# Mutating a nanobody against an MmcQ/YjbR family protein

The surface covered by the binder is a patch of strands, loops and helix, rich in histidine and tryptophan, on an MmcQ/YjbR family DNA-binding protein from *Povalibacter*. All structures and binding outcomes here are computed, and none has been measured.

Target sequence: MIRTDEVIRLAMALPGTDEHDHWGHRGFRVGEHTYAVLWPVESIAILKLSQDDQHALLSMDPYTFTVDQWAEQGWTKVLLKGITSSDFADQLERAWRLVAPKSALKALDARRG

Starting nanobody: QVQLVETGGGLVQAGGSLRLSCAASGSFSNLFQIGWFRQAPGKEREFVATIDFFDFLIYYADSVKGRFTISRDNGKNMVYLQMHSLKPEDTAIYYCAAQDDISKAKGTYADYWGQGTQVTVSS

Modelled complex:
């Protein structure tokens, strides 16, 4: 289980991430691309993932990871009660990397050595 | 490809109730979010309420929580805003709005807007 305040902390730590209110919920974007949206009360997030990453998650744990008609755009629903903080951080970074500009990618890679 | 038409606006006394309806035509099932915004004279358009296709994701602006209820009827392609305990400050043009592209979500952006319906709350 990952808490919603930890989700926010992880997203805001990724270079170039800007948090936006959108119709009353919390979106996270880098550049002009939203890669994650958080519903804190419902303890649900959606992540924009590659088709390969999405497919692997759906096969591995279809209780925690689900999709609907937006699956072809990469949107993957995550039940925050069913995922660890470390696993969520990995998937969140993968979502961010899918859309992040080169400068943001370089910034994160430089921090990690 | 989606058209939104609001109805149900009108004049009501403070403390009264009103129900707004939004009829959506076209690709209703492709809408990620549908909701209500309002604009009072001389003010910027502001968020009121949203409901999306994730079954239970409903949000309200703080100014309307506990007084307004959003709901939808997928079989009729309708979204409703039930308003109770209306105040003069709720006077505005109310717009139905919809979004079919999650990646464009920011602020008050919407892919589709209705023409608006006037709500006037007299003191």
């Amino acid at each position: 289980m990952i808490r919603t305040d930890e989700v926010i902390r992880l997203a805001m730590a990724l270079p170039g991430t800007d948090e936006h209110d959108h119709w009353g919920h919390r979106g996270f974007r880098v550049g002009e691309h939203t890669y994650a949206v958080l519903w804190p009360v419902e303890s649900i997030a959606i992540l924009k993932l590659s088709q390969d990453d999405q497919h692997a998650l759906l096969s591995m744990d279809p209780y925690t990871f689900t999709v609907d008609q937006w699956a072809e755009q990469g949107w993957t629903k995550v039940l925050l009660k069913g995922i660890t903080s470390s696993d969520f951080a990995d998937q969140l970074e993968r979502a961010w990397r899918l859309v992040a500009p080169k400068s943001a990618l370089k910034a994160l890679d430089a921090r990690r050595g | 490809q989606v058209q939104l038409v609001e109805t149900g606006g009108g004049l009501v006394q403070a403390g009264g109730s009103l129900r707004l309806s939004c009829a959506a035509s076209g690709s209703f099932s492709n809408l990620f979010q549908i909701g209500w915004f309002r604009q009072a004279p001389g003010k910027e358009r502001e968020f009121v309420a949203t409901i999306d296709f994730f079954d239970f994701l409903i949000y309200y602006a703080d100014s309307v929580k506990g007084r307004f209820t959003i709901s939808r009827d997928n079989g009729k392609n309708m979204v409703y805003l039930q308003m109770h305990s209306l105040k003069p400050e709720d006077t505005a043009i109310y717009y139905c709005a919809a979004q079919d592209d999650i990646s464009k979500a920011k602020g008050t952006y919407a892919d589709y807007w209705g023409q608006g319906t006037q709500v006037t709350v007299s003191s």

Numbering runs sequentially along each chain, without an antibody scheme. At the outset, the target's Trp23 lies among the nanobody's framework residues and all three binding loops (CDR1 to CDR3). CDR1 also reaches target His22, His25 and Trp70, while CDR2 meets Trp39 and Glu42. Each trial mutates the binder and is compared with the working design, the best so far.

## Trial 1: L31E+F53L+I58L+K106N

With L31E+F53L+I58L+K106N introduced, predicted affinity falls. Binder Phe53 had rested on target Trp70, and Lys106 had hydrogen-bonded through its backbone to target His22, while Leu31 and Ile58 made little or no contact. Asparagine removes a positive charge near target Arg29, but the variant has no reliable pose in which to judge that change.

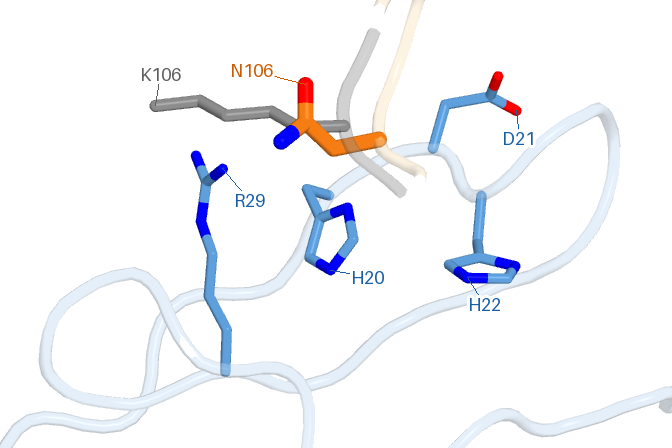
K106N beside target His22 and Arg29, with the old side chain gray, the new one orange and target residues blue. Dashes in these pictures mark polar contacts in a single prediction; the discussion ignores those that don't recur across predictions.

## Trial 2: I34F

I34F counts as a loss for predicted binding. Binder Ile34, in CDR1, only grazes target Trp23, and the variant cannot be placed with confidence. The larger ring may disturb the nanobody's own packing.

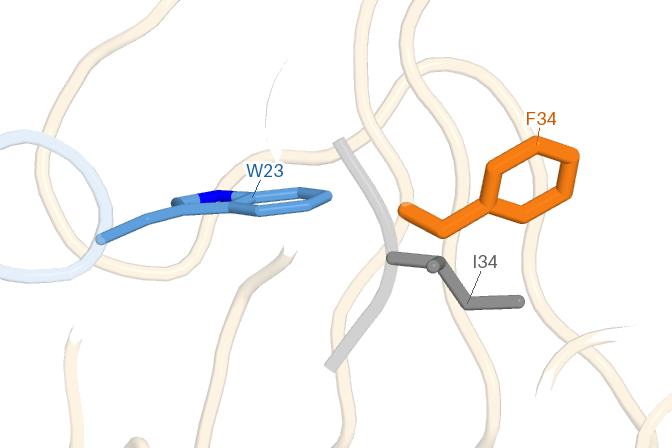
I34F beside target Trp23.

## Trial 3: Q33Y+D52I+L57S+K106S

Following Q33Y+D52I+L57S+K106S, the binder is expected to bind more tightly, and this variant becomes the working design. Binder Tyr33 keeps the glutamine's hydrogen bonds to target His22 and His25, adds one to the His22 backbone, and lies against both histidines as well as Trp23. Binder Ile52 covers target Trp39, which the aspartate scarcely reached, while Ser57 gives up the leucine's packing there.

Binder Ser106 removes the like charge near target Arg29, and its backbone bonds to Trp23 instead of His22. Better coverage of aromatic rings and reduced repulsion are both plausible causes, but no mutation is isolated.

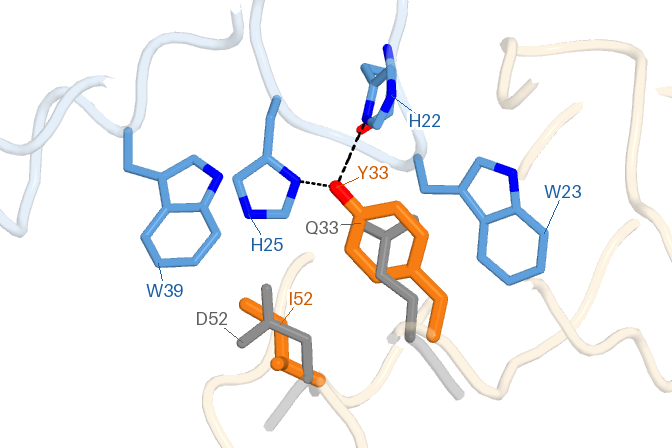
Q33Y and D52I among target His22, Trp23, His25 and Trp39.

## Trial 4: D55T+Y59S

For D55T+Y59S, the model expects binding to rise, and both CDR2 mutations are carried forward. Binder Tyr59 had hydrogen-bonded to target His25 and Glu42. The shorter Ser59 bonds to the backbone of target Gly24, and binder Ser57 now engages Glu42, so small hydroxyl groups may fit this edge better. Binder Thr55, like the aspartate before it, only brushes target Lys77.

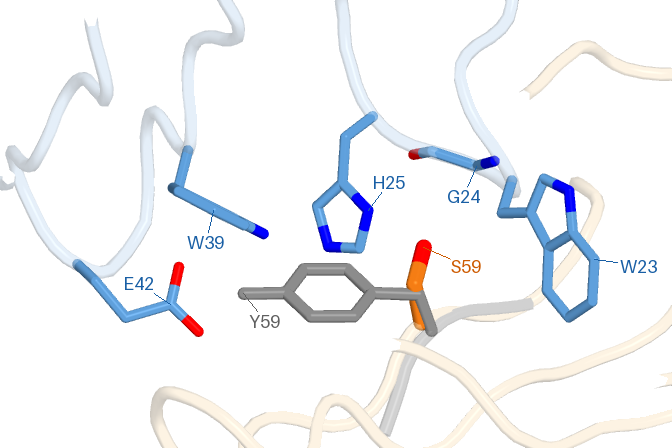
Y59S near target Gly24, His25 and Glu42.

## Trial 5: F54K+A97R+D100V+G107D

The F54K+A97R+D100V+G107D variant is predicted to be a much weaker binder than the working design, and its pose is uncertain. Binder Phe54 had lain against target Asp68, Trp70 and Lys77, Ala97 against Trp23, and Gly107 had bonded to the Asp21 backbone. Binder Asp100 was peripheral. Arginine may crowd the tryptophan, and an aspartate at 107 may repel Asp21.

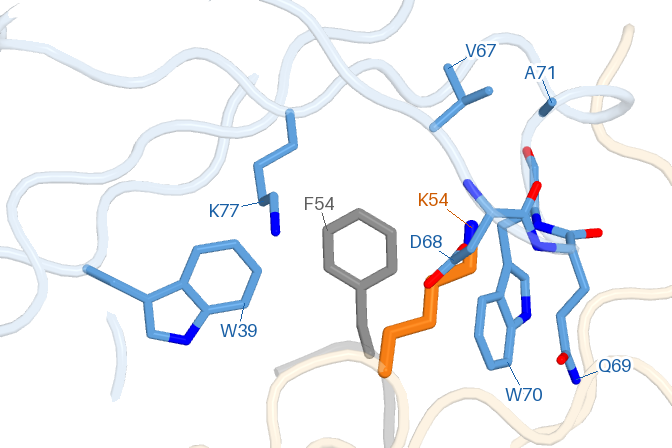
F54K, overlaid on the earlier pose, near target Asp68, Trp70 and Lys77.

## Trial 6: F53S+F54S+I102L+G107T

Within the binder, F53S+F54S+I102L+G107T decreases predicted affinity. Ser53 barely reaches target Trp70, and Ser54 trades the phenylalanine's packing for a hydrogen bond to target Asp68. In CDR3, Leu102 leaves Trp70 for His22, while Thr107 touches Asp21 without the glycine's backbone bond. Reduced coverage of Trp70 may contribute.

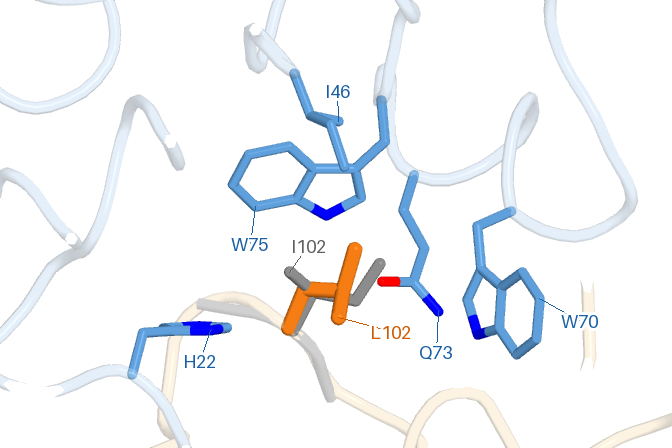
I102L among target His22, Trp70 and Trp75.

## Trial 7: F53W+A97L+Q99D+A110P

With F53W+A97L+Q99D+A110P introduced, computed affinity drops sharply, and no dependable pose emerges. Binder Phe53 had no steady contact, but Ala97, Gln99 and Ala110 all bordered target Trp23. Added bulk, a negative charge and a rigid proline could each spoil that enclosure.

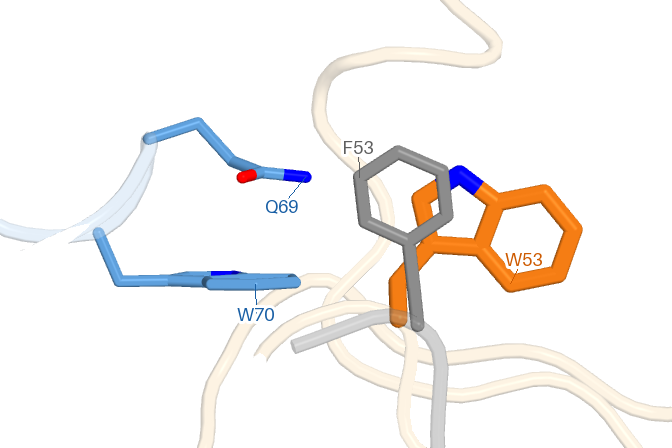
F53W near target Gln69 and Trp70.

## Trial 8: F32L+Y33L+F53S+S57R

F32L+Y33L+F53S+S57R counts as a heavy loss for predicted binding. Binder Phe32 had touched target Trp39, Ile46 and Trp70, Tyr33 had bonded to His22, and Ser57 to Glu42, while Phe53 lay clear. Leucine at 33 cannot make side-chain hydrogen bonds, but without a trustworthy pose the cause remains open.

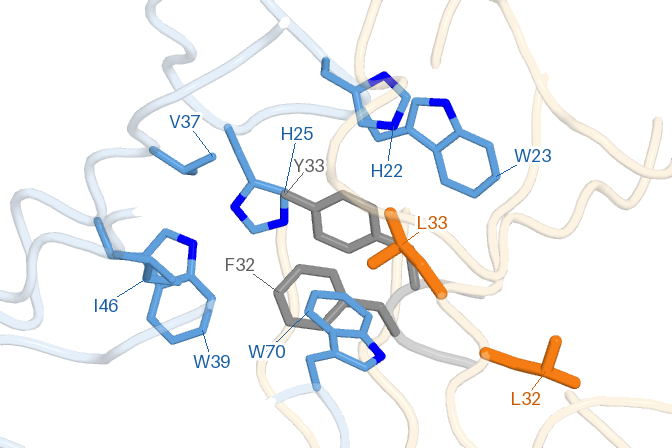
Y33L and F32L near target His22, Trp23, Trp39 and Trp70.

## Trial 9: I102L

Following I102L alone, the binder is expected to bind less tightly. Both isomers at this CDR3 position touch target Trp75 and make a backbone bond to His22, but leucine packs against His22 in place of Trp70. Isoleucine's branching close to the backbone appears better shaped to span the tryptophans, which may also explain part of trial 6.

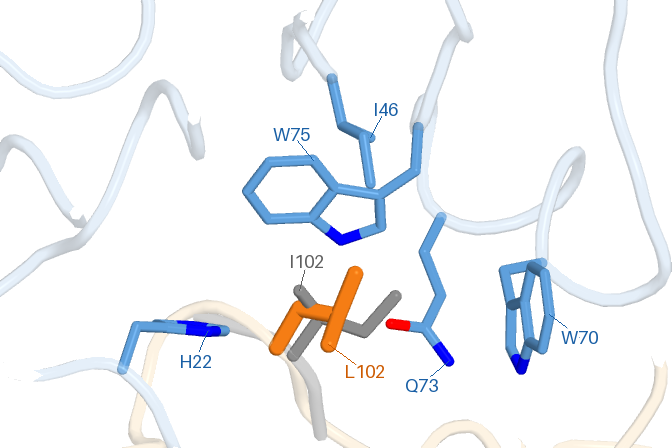
I102L beside target His22, Ile46, Trp70 and Trp75.

## Trial 10: Y33F+F54Q+D100E+A105V

For Y33F+F54Q+D100E+A105V, the model expects binding to fall steeply and settles on no clear pose. Binder Phe33 lacks the hydroxyl available for bonding to target His22, and Val105 enlarges an alanine that rested on the same histidine. Gln54 removes a ring from target Trp70, while Glu100 lengthens a marginal residue. Their effects cannot be separated.

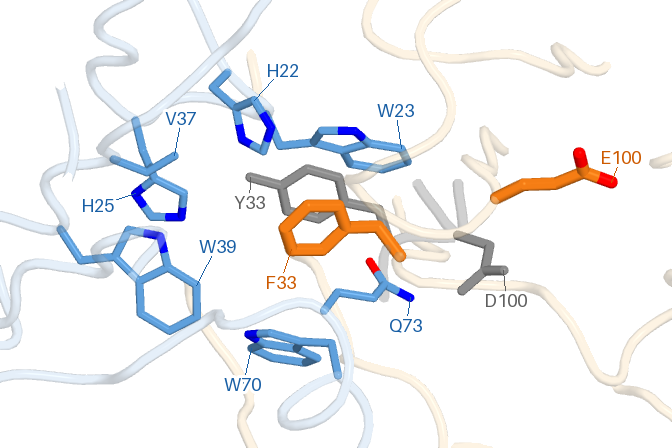
Y33F and D100E near target His22, His25, Trp70 and Gln73.

## Trial 11: Y33I+D101S

The Y33I+D101S variant is predicted to be a far weaker binder, with no secure placement. Binder Asp101 only skimmed target Gln73, whereas Tyr33 engaged His22, Trp23 and His25. Losing the tyrosine's ring and hydroxyl is therefore the likelier cause.

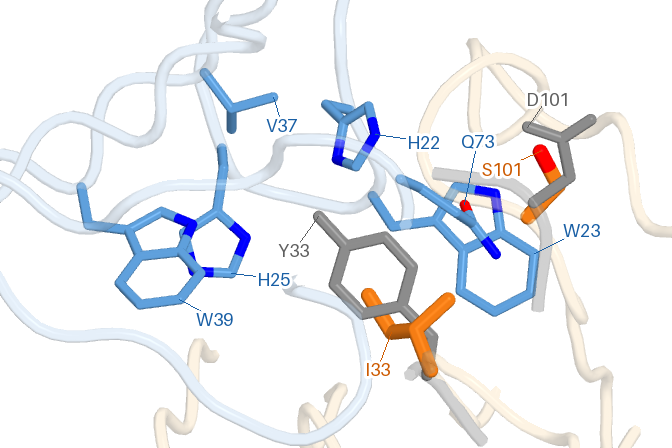
Y33I and D101S near target His22, Trp23, His25 and Gln73.

## Trial 12: F32I

Within the binder, F32I greatly increases predicted affinity, and it joins the working design. Ile32 keeps the phenylalanine's contacts with target Trp39 and Trp70 but releases Ile46. Binder Tyr33 now packs against and hydrogen-bonds to Trp39, and Thr55 bonds to target Glu42, although Ser103 loses its backbone bond to target Thr34. The smaller side chain seems to let neighboring residues seat more closely.

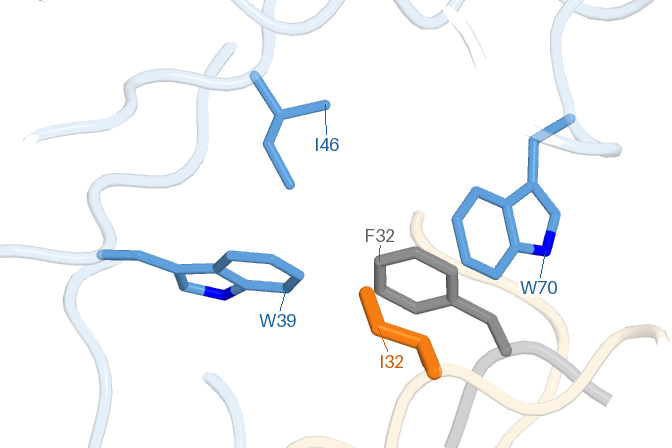
F32I among target Trp39, Ile46 and Trp70.

## Trial 13: S103I

With S103I introduced, predicted affinity falls markedly. Binder Ser103, in CDR3, had only slight contact with target Thr34 and Trp75. Isoleucine packs against target His33 and makes a backbone bond to Thr34, and binder Gly107 gains a bond to Asp21. These added contacts do not explain the decline.

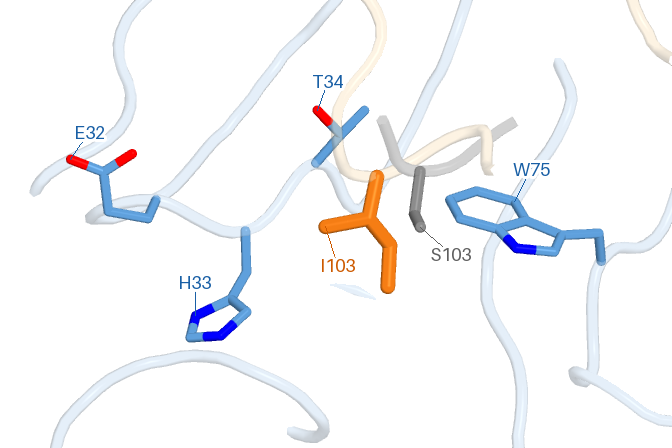
S103I near target His33, Thr34 and Trp75.

## Trial 14: I32L+Y33I+G35L+I52V

I32L+Y33I+G35L+I52V counts as a severe loss for predicted binding, and the pose is unresolved. Binder Ile32, Tyr33 and Ile52 all met target Trp39, so much of its cover changes at once. Leu35 also adds bulk where glycine lay just at the edge of target Trp23.

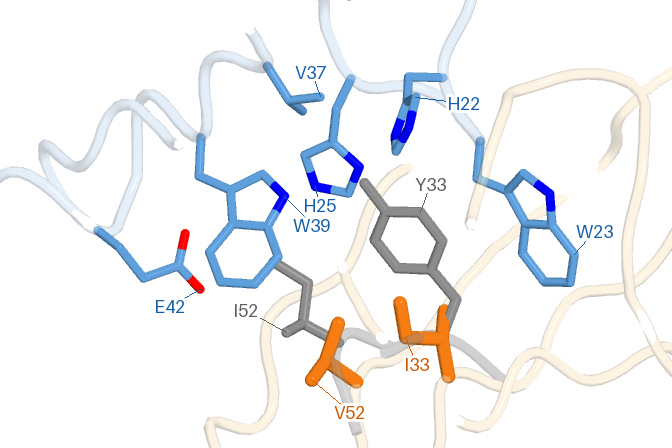
Y33I and I52V, overlaid on the earlier pose, near target His25 and Trp39.

## Trial 15: G35S+G107L

Following G35S+G107L, the binder is expected to bind much less tightly. Binder Gly35 bordered target Trp23, and Gly107 bonded backbone to backbone with Asp21. Either site may need glycine's small size or flexibility, though no convincing pose is available to show which.

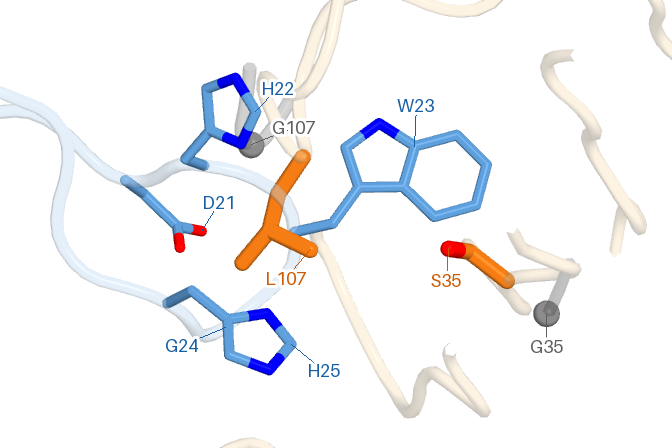
G107L and G35S, overlaid on the earlier pose, near target Asp21 and Trp23.

## Trial 16: D100E+A110V

For D100E+A110V, the model expects binding to fall. Binder Glu100 loses the backbone bond that the aspartate now makes to target Trp70. Val110 still touches target Trp23, but binder Ser106, Gly107 and Tyr109 lose backbone bonds to Trp23 or Asp21. One or both larger side chains may displace CDR3.

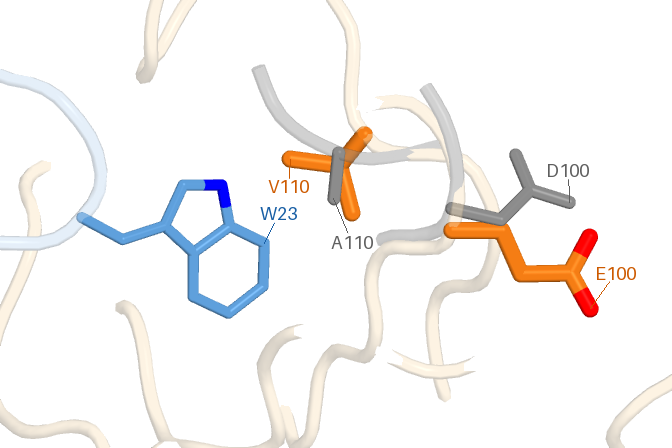
A110V and D100E, with target Trp23.

## Trial 17: L31Q+I102Y

The L31Q+I102Y variant is predicted to be a considerably weaker binder. Binder Gln31 bonds to the backbone of target Gln69, which leucine hardly touched. Tyr102 retains both of the isoleucine's tryptophan contacts and spreads onto target His22, Val37 and Ile46. However, binder Ser29 and Asn30 lose backbone bonds to Gln69 and Trp70, and Ile32 leaves Trp39. The new contacts appear to come at the cost of CDR1's fit.

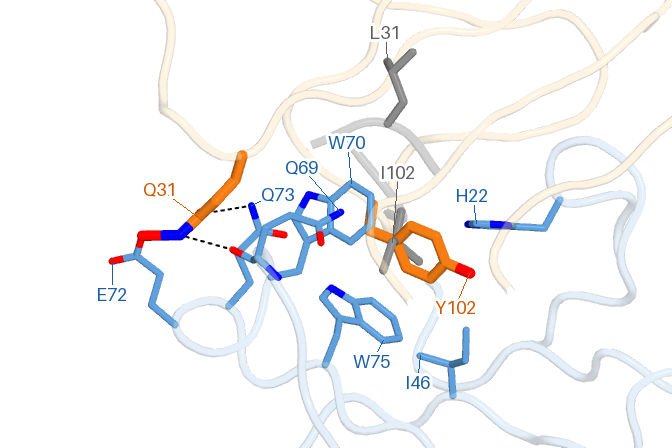
I102Y and L31Q near target His22, Gln69, Trp70 and Trp75.

## Trial 18: Y33L

Within the binder, Y33L alone greatly decreases predicted affinity and leaves no confident pose. Tyr33 had hydrogen-bonded to target His22 and Trp39 while lying against them, Trp23 and His25. Every nonpolar replacement tried here accompanies an uncertain pose, unlike the original glutamine, which suggests that this position needs a hydrogen-bonding tip.

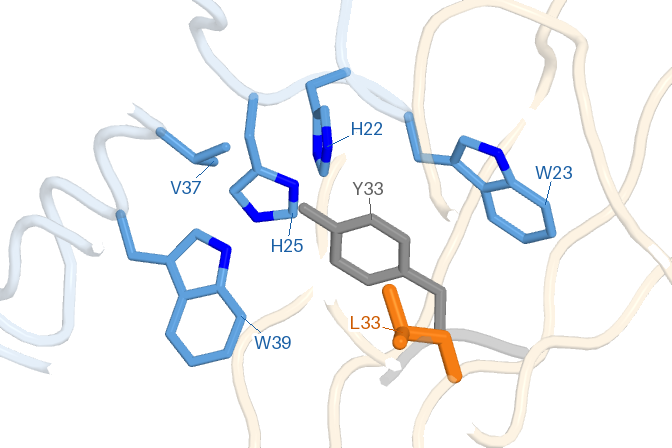
Y33L, overlaid on the earlier pose, among target His22, Trp23, His25 and Trp39.

## The resulting design

The best design is that of trial 12, carrying F32I+Q33Y+D52I+D55T+L57S+Y59S+K106S. It is predicted to bind far better than the starting nanobody, with a confidently modelled interface.

Final sequence: QVQLVETGGGLVQAGGSLRLSCAASGSFSNLIYIGWFRQAPGKEREFVATIIFFTFSISYADSVKGRFTISRDNGKNMVYLQMHSLKPEDTAIYYCAAQDDISKASGTYADYWGQGTQVTVSS

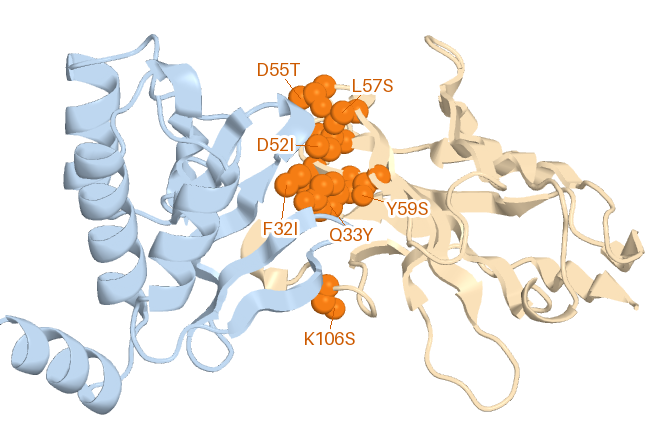
The final complex, with the target pale blue, the binder pale orange and the mutated side chains as orange spheres.

## What the target wants from a binder

The predictions favor a close fit around the target's aromatic residues. Single mutations give the clearest support, pointing to binder Tyr33 among His22, Trp23, His25 and Trp39, Ile32 against Trp39 and Trp70, and Ile102 across Trp70 and Trp75. They also favor retaining binder Ile34 and Ser103.

Combined mutations suggest, less firmly, a nonpolar binder Ile52 on target Trp39, small hydroxyl-bearing residues at 55, 57 and 59 facing Glu42 and Gly24, and an uncharged serine at 106. Target Trp23 is enclosed by binder Phe37, Phe47, Thr50, Ala97, Gln99 and Ala110, while the CDR3 backbone bonds along Asp21 to Trp23.

The predictions argue against a nonpolar residue at binder position 33, added bulk at Gly35, Ala97, Gly107 or Ala110, and new contacts that displace existing backbone hydrogen bonds.